The target, an HTH merR-type domain-containing protein from Pseudomonadota, has the sequence: MTKQQFLTNAGVEVQTLEFWIEQQWLIPEQTATDMNFSDTDVARAHLIRDLKGDLGVNDEGIDVILHLVDQLHGLRRAFEQLQDDLQRPPSR

The starting binder, a 120-residue nanobody numbered sequentially along its chain, has the sequence: DVQLVESGGGLVQAGGSLRLSCAASGFTFRKYNMYWGRQAPGKGREWVSWIGSWGGITAYASSVKGRFTISRDNAKNTLYLQMNNLKPEDTALYYCAKDKNRYYPDGFSWGQGTQVTVSS

Predicted complex (target, then binder):
């Protein structure tokens, strides 16, 4: 989706989006003339808004939370790829 | 431009050790989880190990757990794999990788790989 469609769907102002990209909280695909946004970028924007607006998390806390969430999702994908011993079936 | 350049491979006898390195550039290394993978001749690609962006959380394939140790130095933008007690079945092209996107699956960026050959 376009930048304008993203701003509408995520309910954010352009200055807010520019700050989040500068902080690398969002990493949209960059083309020669525009940015491309996905539905996952919209979902991530909603998470950032909820943390800041609903929970009152400061910018430093948002950065930490996003790193932890990214590591958590990465670990879940790694379980599926590595067949980690942590997912042993229960012996019942 | 994302670049991942592996080194440290070679020929080693069974029971030996090697330390692989992966030099990373073109992205903010400390913000990305990283992987080691390998591919033996005539076989499919298999993931070996994973490390979180901060280096405190790791995971291993059962075939290498206890023998291999993944680590990273975020100040040097370098990923490592310490391989101990090597076996002939560890013979493969070893490559490092990262997700193209930090927070959703969008495929991987891979290095070109470094060959590890373990003789009996």
């Amino acid at each position: 989706m376009t930048k304008q469609q993203f701003l509408t769907n995520a309910g954010v102002e352009v200055q807010t989006l520019e700050f989040w990209i500068e902080q690398q909280w969002l990493i949209p695909e960059q083309t020669a003339t525009d940015m491309n946004f996905s539905d996952t970028d919209v979902a991530r924007a909603h998470l950032i808004r909820d943390l800041k607006g609903d929970l009152g998390v400061n910018d430093e806390g948002i950065d930490v939370i996003l790193h932890l969430v990214d590591q958590l999702h990465g670990l879940r994908r790694a379980f599926e790829q590595l067949q980690d011993d942590l997912q042993r079936p229960p012996s019942r | 431009d994302v670049q991942l350049v592996e080194s440290g491979g070679g020929l080693v006898q069974a029971g030996g050790s090697l330390r692989l390195s992966c030099a990373a550039s073109g992205f903010t290394f400390r913000k990305y989880n990283m992987y080691w993978g390998r591919q033996a001749p005539g076989k499919g690609r298999e993931w070996v190990s994973w490390i979180g962006s901060w280096g405190g959380i790791t995971a291993y394939a059962s075939s290498v757990k206890g023998r291999f140790t993944i680590s990273r130095d975020n100040a040097k933008n370098t990923l490592y794999l310490q391989m101990n007690n090597l076996k002939p079945e560890d013979t493969a092209l070893y490559y490092c990788a990262k997700d193209k996107n930090r927070y959703y699956p969008d495929g991987f960026s891979w290095g070109q790989g470094t060959q590890v050959t373990v003789s009996s």

The site combines the target's loop Q24 to E29, its nearby helical residues T40, D41 and R44, and a helical stretch from V64 to L82. In the starting design, the binder's CDR2 lies along that stretch, CDR1 reaches target Q24, H67 and D70, and CDR3 meets the loop and the charged residues D41, D70 and R77. All structures and binding outcomes here are computed rather than measured.

Step 1 is A59→W in CDR2. Relative to the starting design, this variant probably binds worse. Binder A59 only grazes target L75 and L82, and with tryptophan the complex cannot be modelled reliably. The indole may be too large for this margin of the interface, although there is no dependable structure to confirm it. Alanine stays.

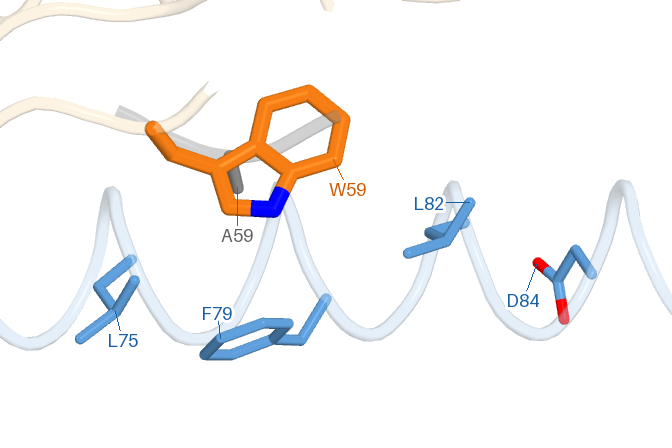
A59→W, with the old side chain in gray, the new one in orange, and target L75, F79, L82 and D84 in blue. In every panel, a dashed line is a polar contact in that particular model; some don't hold up in repeat predictions, and the text doesn't count them.

Step 2, K31→Y in CDR1, amounts to a large predicted improvement. The lysine hydrogen-bonds to the backbone of target Q23 and rests against H67, whereas the tyrosine lies against both Q24 and H67. A rigid, uncharged ring plausibly covers this patch better than a flexible cation does. The gain comes despite the loss of a hydrogen bond from binder W54 to target H67, and Y31 is carried forward.

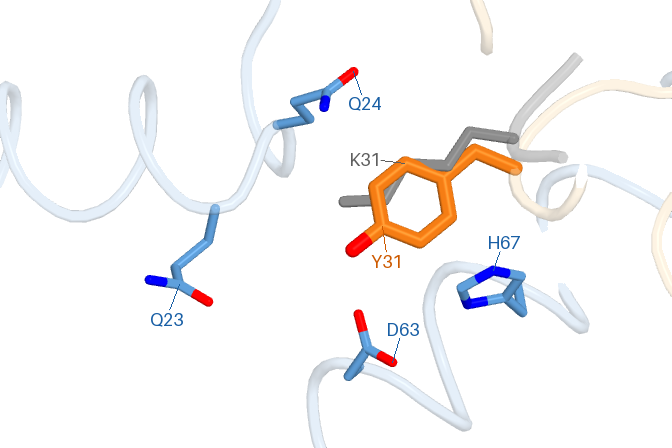
K31→Y beside target Q23, Q24, D63 and H67.

When step 3 puts R30→S into the binder, predicted affinity for the target holds about level. Arginine and serine alike make only glancing contact with target H67, so shortening this CDR1 side chain and removing its charge seems to take little from the interface. The best design so far keeps R30.

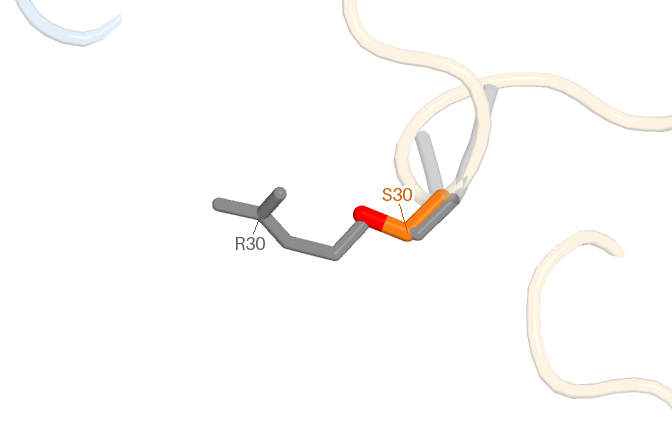
R30→S, with no target residue near enough to be drawn.

Where Y104→K is made in CDR3, in step 4, predicted affinity climbs. The tyrosine simply leans on target T40. Lysine keeps that contact, lies against D41 and forms a salt bridge with it, and hydrogen-bonds to the backbone of I27. Binder Y103 also gains packing against target D41. Pairing a positive charge with this carboxylate is a likely source of the gain, and K104 joins Y31 in the best design so far.

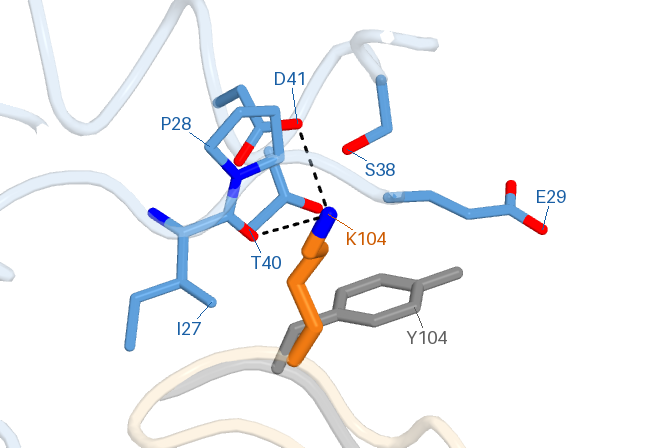
Y104→K among target I27, E29, S38, T40 and D41.

Following Y103→G in step 5, the target is expected to be bound less well than by the best design so far. This CDR3 tyrosine nestles among target L26, I27, T40, D41 and R44, with hydrogen bonds to D41 and the I27 backbone. Glycine merely skims T40, R44 and D70, and binder N101 also loses its hold on target I27. The ring therefore seems both to fill this hollow and to support the neighbouring part of CDR3. The edit is dropped.

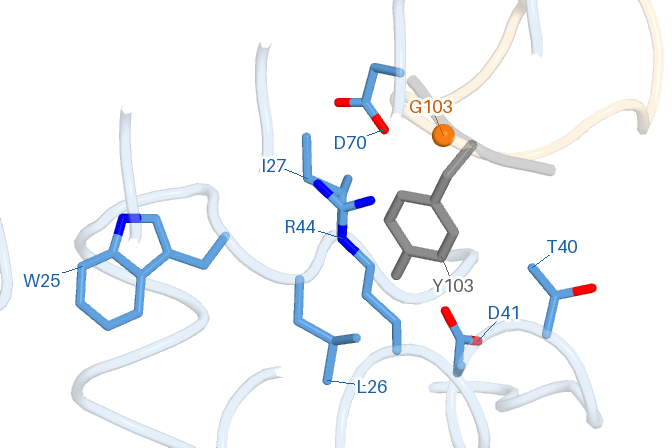
Y103→G with target L26, I27, T40, D41, R44 and D70.

In step 6, R102→Y in CDR3 appears strongly detrimental to predicted binding. Both residues hydrogen-bond to the backbone of target Q24 and touch I27, but arginine forms a salt bridge with D70, where tyrosine offers only packing. That ion pair is apparently worth more than any relief from removing a positive charge near target R44. R102 is retained.

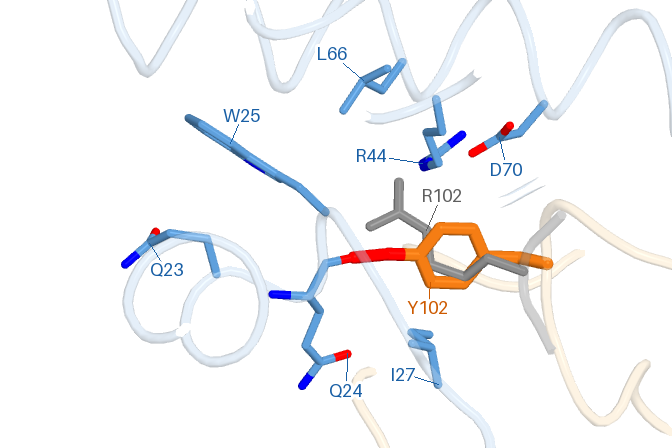
R102→Y near target Q24, I27, R44 and D70.

Step 7 is Y103→L. Relative to the best design so far, it probably binds far worse. No trustworthy placement of the binder emerges, so the leucine's contacts are unknown. Its branched side chain has neither the flat ring nor the hydroxyl of tyrosine, which suggests that hydrophobicity alone is not enough beside target T40, D41 and R44. Y103 remains.

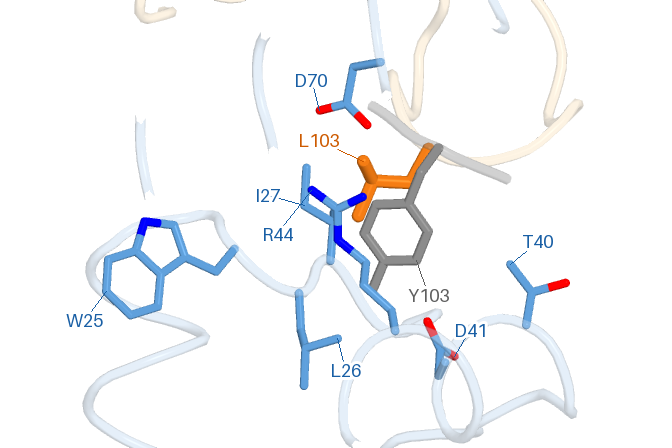
Y103→L with target L26, I27, T40, D41 and R44.

Step 8, Y31→R, amounts to a predicted setback. Arginine still lies against target Q24 and H67, and adds a hydrogen bond to the Q23 backbone and a salt bridge with D63. Elsewhere, packing is lost between binder R45 and target P89, and between binder Y103 and target D41. The local contacts do not explain the decline, but together with the lysine result it hints that long, flexible cations suit this position poorly. Y31 is kept.

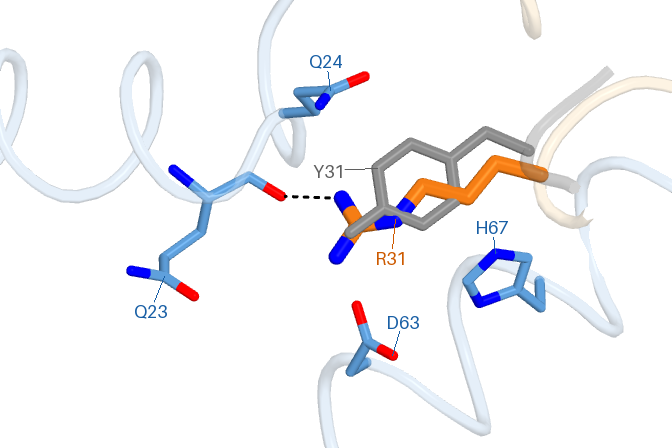
Y31→R beside target Q23, Q24, D63 and H67.

When step 9 puts Y103→W into the binder, computed affinity falls steeply. Tryptophan still meets target T40, D41 and R44, but gives up the packing with L26 and I27 and the tyrosine's hydrogen bonds. Binder R45, W54 and N101 also lose packing with target P89, V64 and I27, respectively. Since leucine and tryptophan both cost more than glycine, an ill-fitting side chain here may be more disruptive than an empty space. The edit is discarded.

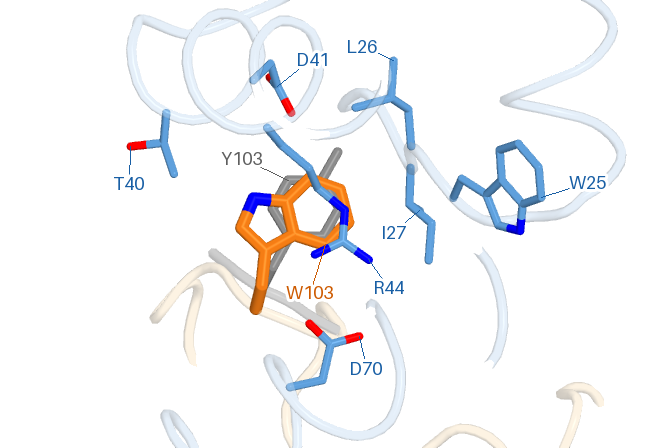
Y103→W with target L26, I27, T40, D41 and R44.

Where N101→H is made in CDR3, in step 10, modelled affinity is roughly preserved. Histidine reproduces the asparagine's packing against target I27 and its hydrogen bond to that residue's backbone. Nearby, binder R102 and K104 gain hydrogen bonds to target H67 and S38, respectively, while K104 loses its bond to I27 and both Y103 and K104 lose packing with target D41. These exchanges may cancel out, and N101 stays.

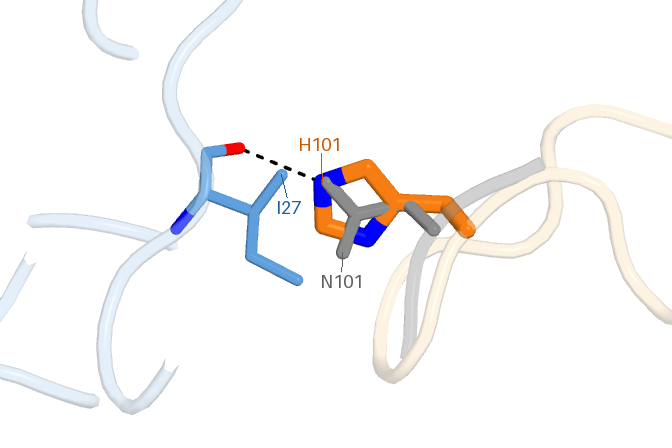
N101→H next to target I27.

Following N33→V in step 11, the target is predicted to be bound far more weakly than by the best design so far. This CDR1 asparagine hydrogen-bonds to the backbone of target D70. The valine side chain cannot do so and sits against Q71 instead. Binder W54, I57 and R45 lose packing with target Q71, L75 and P89, respectively, so the small polar residue may help seat the binder along the helix. N33 is retained.

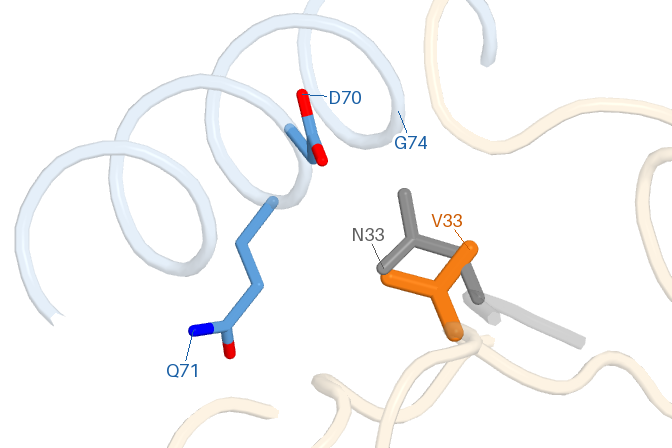
N33→V against target D70, Q71 and G74.

In step 12, R30→Q appears inconsequential for predicted binding. Glutamine, like arginine, only brushes target H67, and the loss of packing between binder R45 and target P89 carries no evident cost. As with serine, the result suggests that position 30 is peripheral. The best design so far is unchanged.

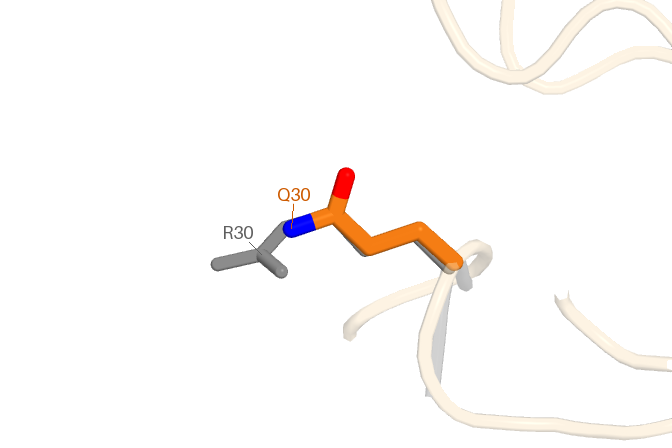
R30→Q, with no target residue within drawing distance.

Step 13 combines G52→Y and W54→Q in CDR2. Relative to the best design so far, the pair probably binds far worse. Beforehand, binder G52 sits just within reach of target Q71, and W54 spreads over V64, H67, L68 and Q71. The variant has no reliably modelled binding mode. Crowding at position 52, loss of the aromatic surface at 54, or both could be responsible, and neither edit is kept.

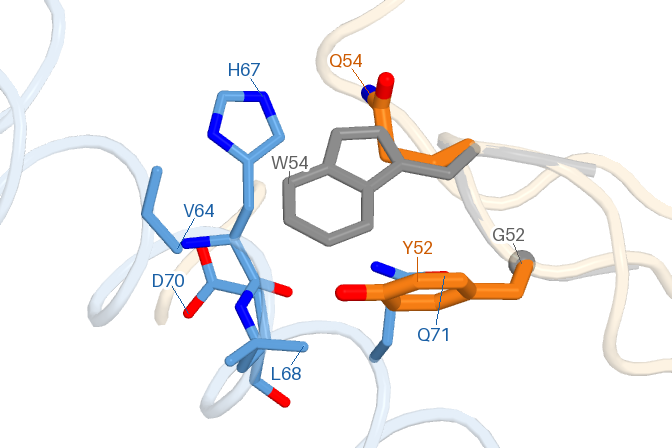
G52→Y and W54→Q, laid onto the earlier design's pose, with target V64, H67, L68, D70 and Q71.

Step 14, Y31→N in CDR1 together with P105→Y in CDR3, amounts to a predicted improvement. Asparagine replaces the ring's packing against target Q24 and H67 with hydrogen bonds to both. Proline has no consistent contact with the target, whereas Y105 lies against H73 and R77. Target R77 also gains a hydrogen bond from binder Y35 and packing from F108, and binder S53 settles against target Q71, though K104 loses packing with target D41. Either edit could supply the benefit, since neither is tried alone, and both are carried forward.

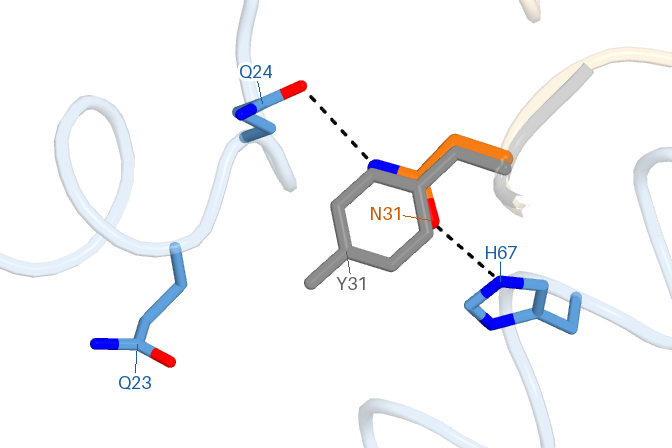
Y31→N beside target Q23, Q24 and H67.

When step 15 puts G52→T into the binder, predicted affinity falls sharply. Threonine packs against target Q71 and hydrogen-bonds to it, which glycine does not. However, the backbone of binder S53 loses its own bond to Q71, W54 loses packing with target L68, and Y35 loses its bond to target R77. A side chain here probably wedges CDR2 away from the helix, a reading also compatible with step 13. G52 remains.

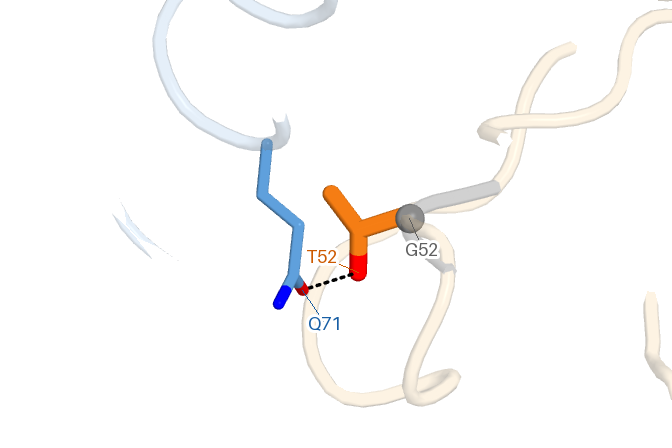
G52→T next to target Q71.

Where N33→K is made, in step 16, computed affinity drops a long way. The model of the complex is too uncertain to show what replaces the asparagine's hydrogen bond to the backbone of target D70. Lysine can donate hydrogen bonds, but it is longer and charged. Taken with valine, this suggests a need for both compact size and suitable polar groups. The edit is dropped.

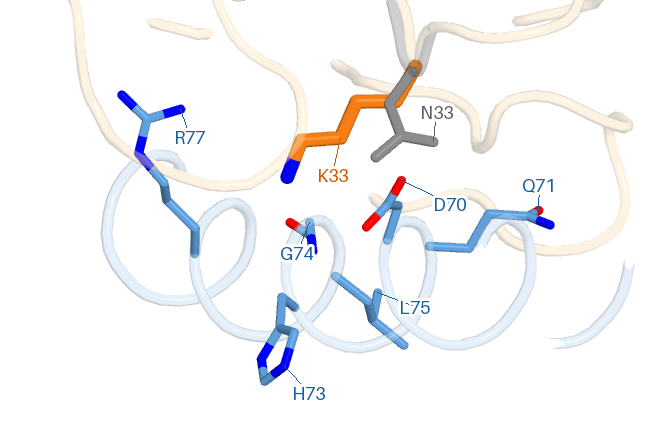
N33→K, laid onto the earlier design's pose, with target D70, Q71, H73, G74, L75 and R77.

Following W54→M and A59→D in step 17, the target is expected to be bound less well than by the best design so far. Methionine keeps the contacts with target H67, L68 and Q71 but misses V64, while aspartate only grazes A78. Binder R30 gains a hydrogen bond to target H67, whereas Y35 loses its bond to target R77 and S53 its packing with target Q71. Reduced hydrophobic cover or a charge beside a nonpolar surface could each contribute. Their effects cannot be separated, and neither edit is kept.

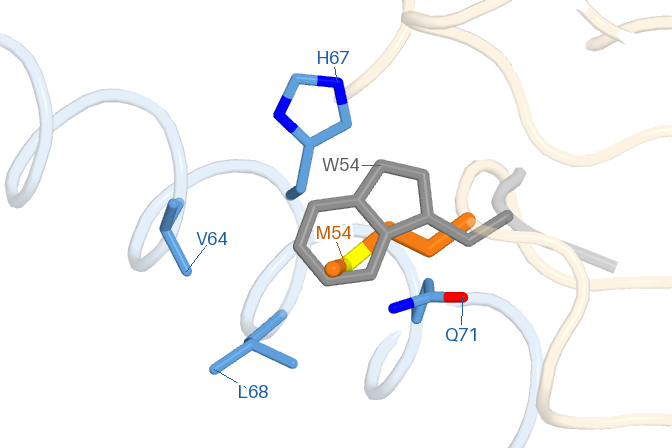
W54→M against target V64, H67, L68 and Q71.

The best design overall is that of step 14, which differs from the start by K31→N, Y104→K and P105→Y. It is predicted to bind far better than the starting design, and its interface is modelled with confidence.

Its sequence is: DVQLVESGGGLVQAGGSLRLSCAASGFTFRNYNMYWGRQAPGKGREWVSWIGSWGGITAYASSVKGRFTISRDNAKNTLYLQMNNLKPEDTALYYCAKDKNRYKYDGFSWGQGTQVTVSS

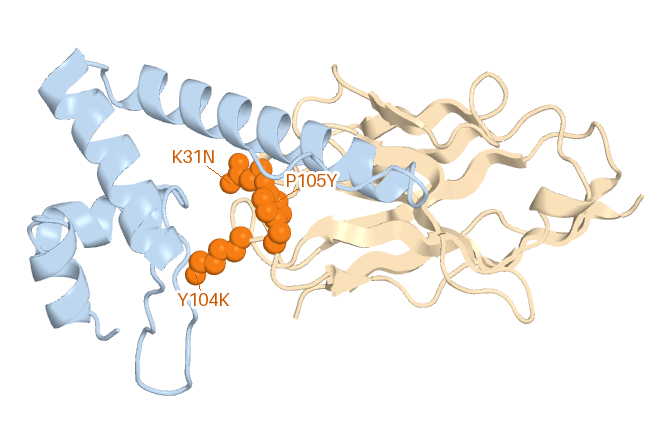
The whole final complex, with the target in pale blue, the binder in pale orange, and side chains that differ from the start as orange spheres.

Against this target, the predictions favor a CDR3 that pairs positive charges with the acidic residues: binder R102 with target D70, and binder K104 with target D41. Between them, position 103 is best served by tyrosine, which combines packing and hydrogen bonding around target I27 and D41. Glycine, leucine and tryptophan all fall short there.

Along the helical stretch, the favored binder places the broad aromatic faces of W50 and W54 on largely nonpolar target surface, although W50 is never varied and W54 changes only alongside other edits. The close approach appears to need glycine at position 52 and a compact polar asparagine at 33. At position 31, tyrosine is preferred to lysine or arginine, and asparagine does better still when accompanied by Y105, which covers target H73 and R77.

Binder position 30 tolerates serine and glutamine, and position 101 tolerates histidine, with no clear predicted gain. The changes to avoid, on these predictions, are added bulk at 52 or 59, a nonpolar or long charged residue at 33, loss of the salt bridge at 102, and replacement of the tyrosine at 103.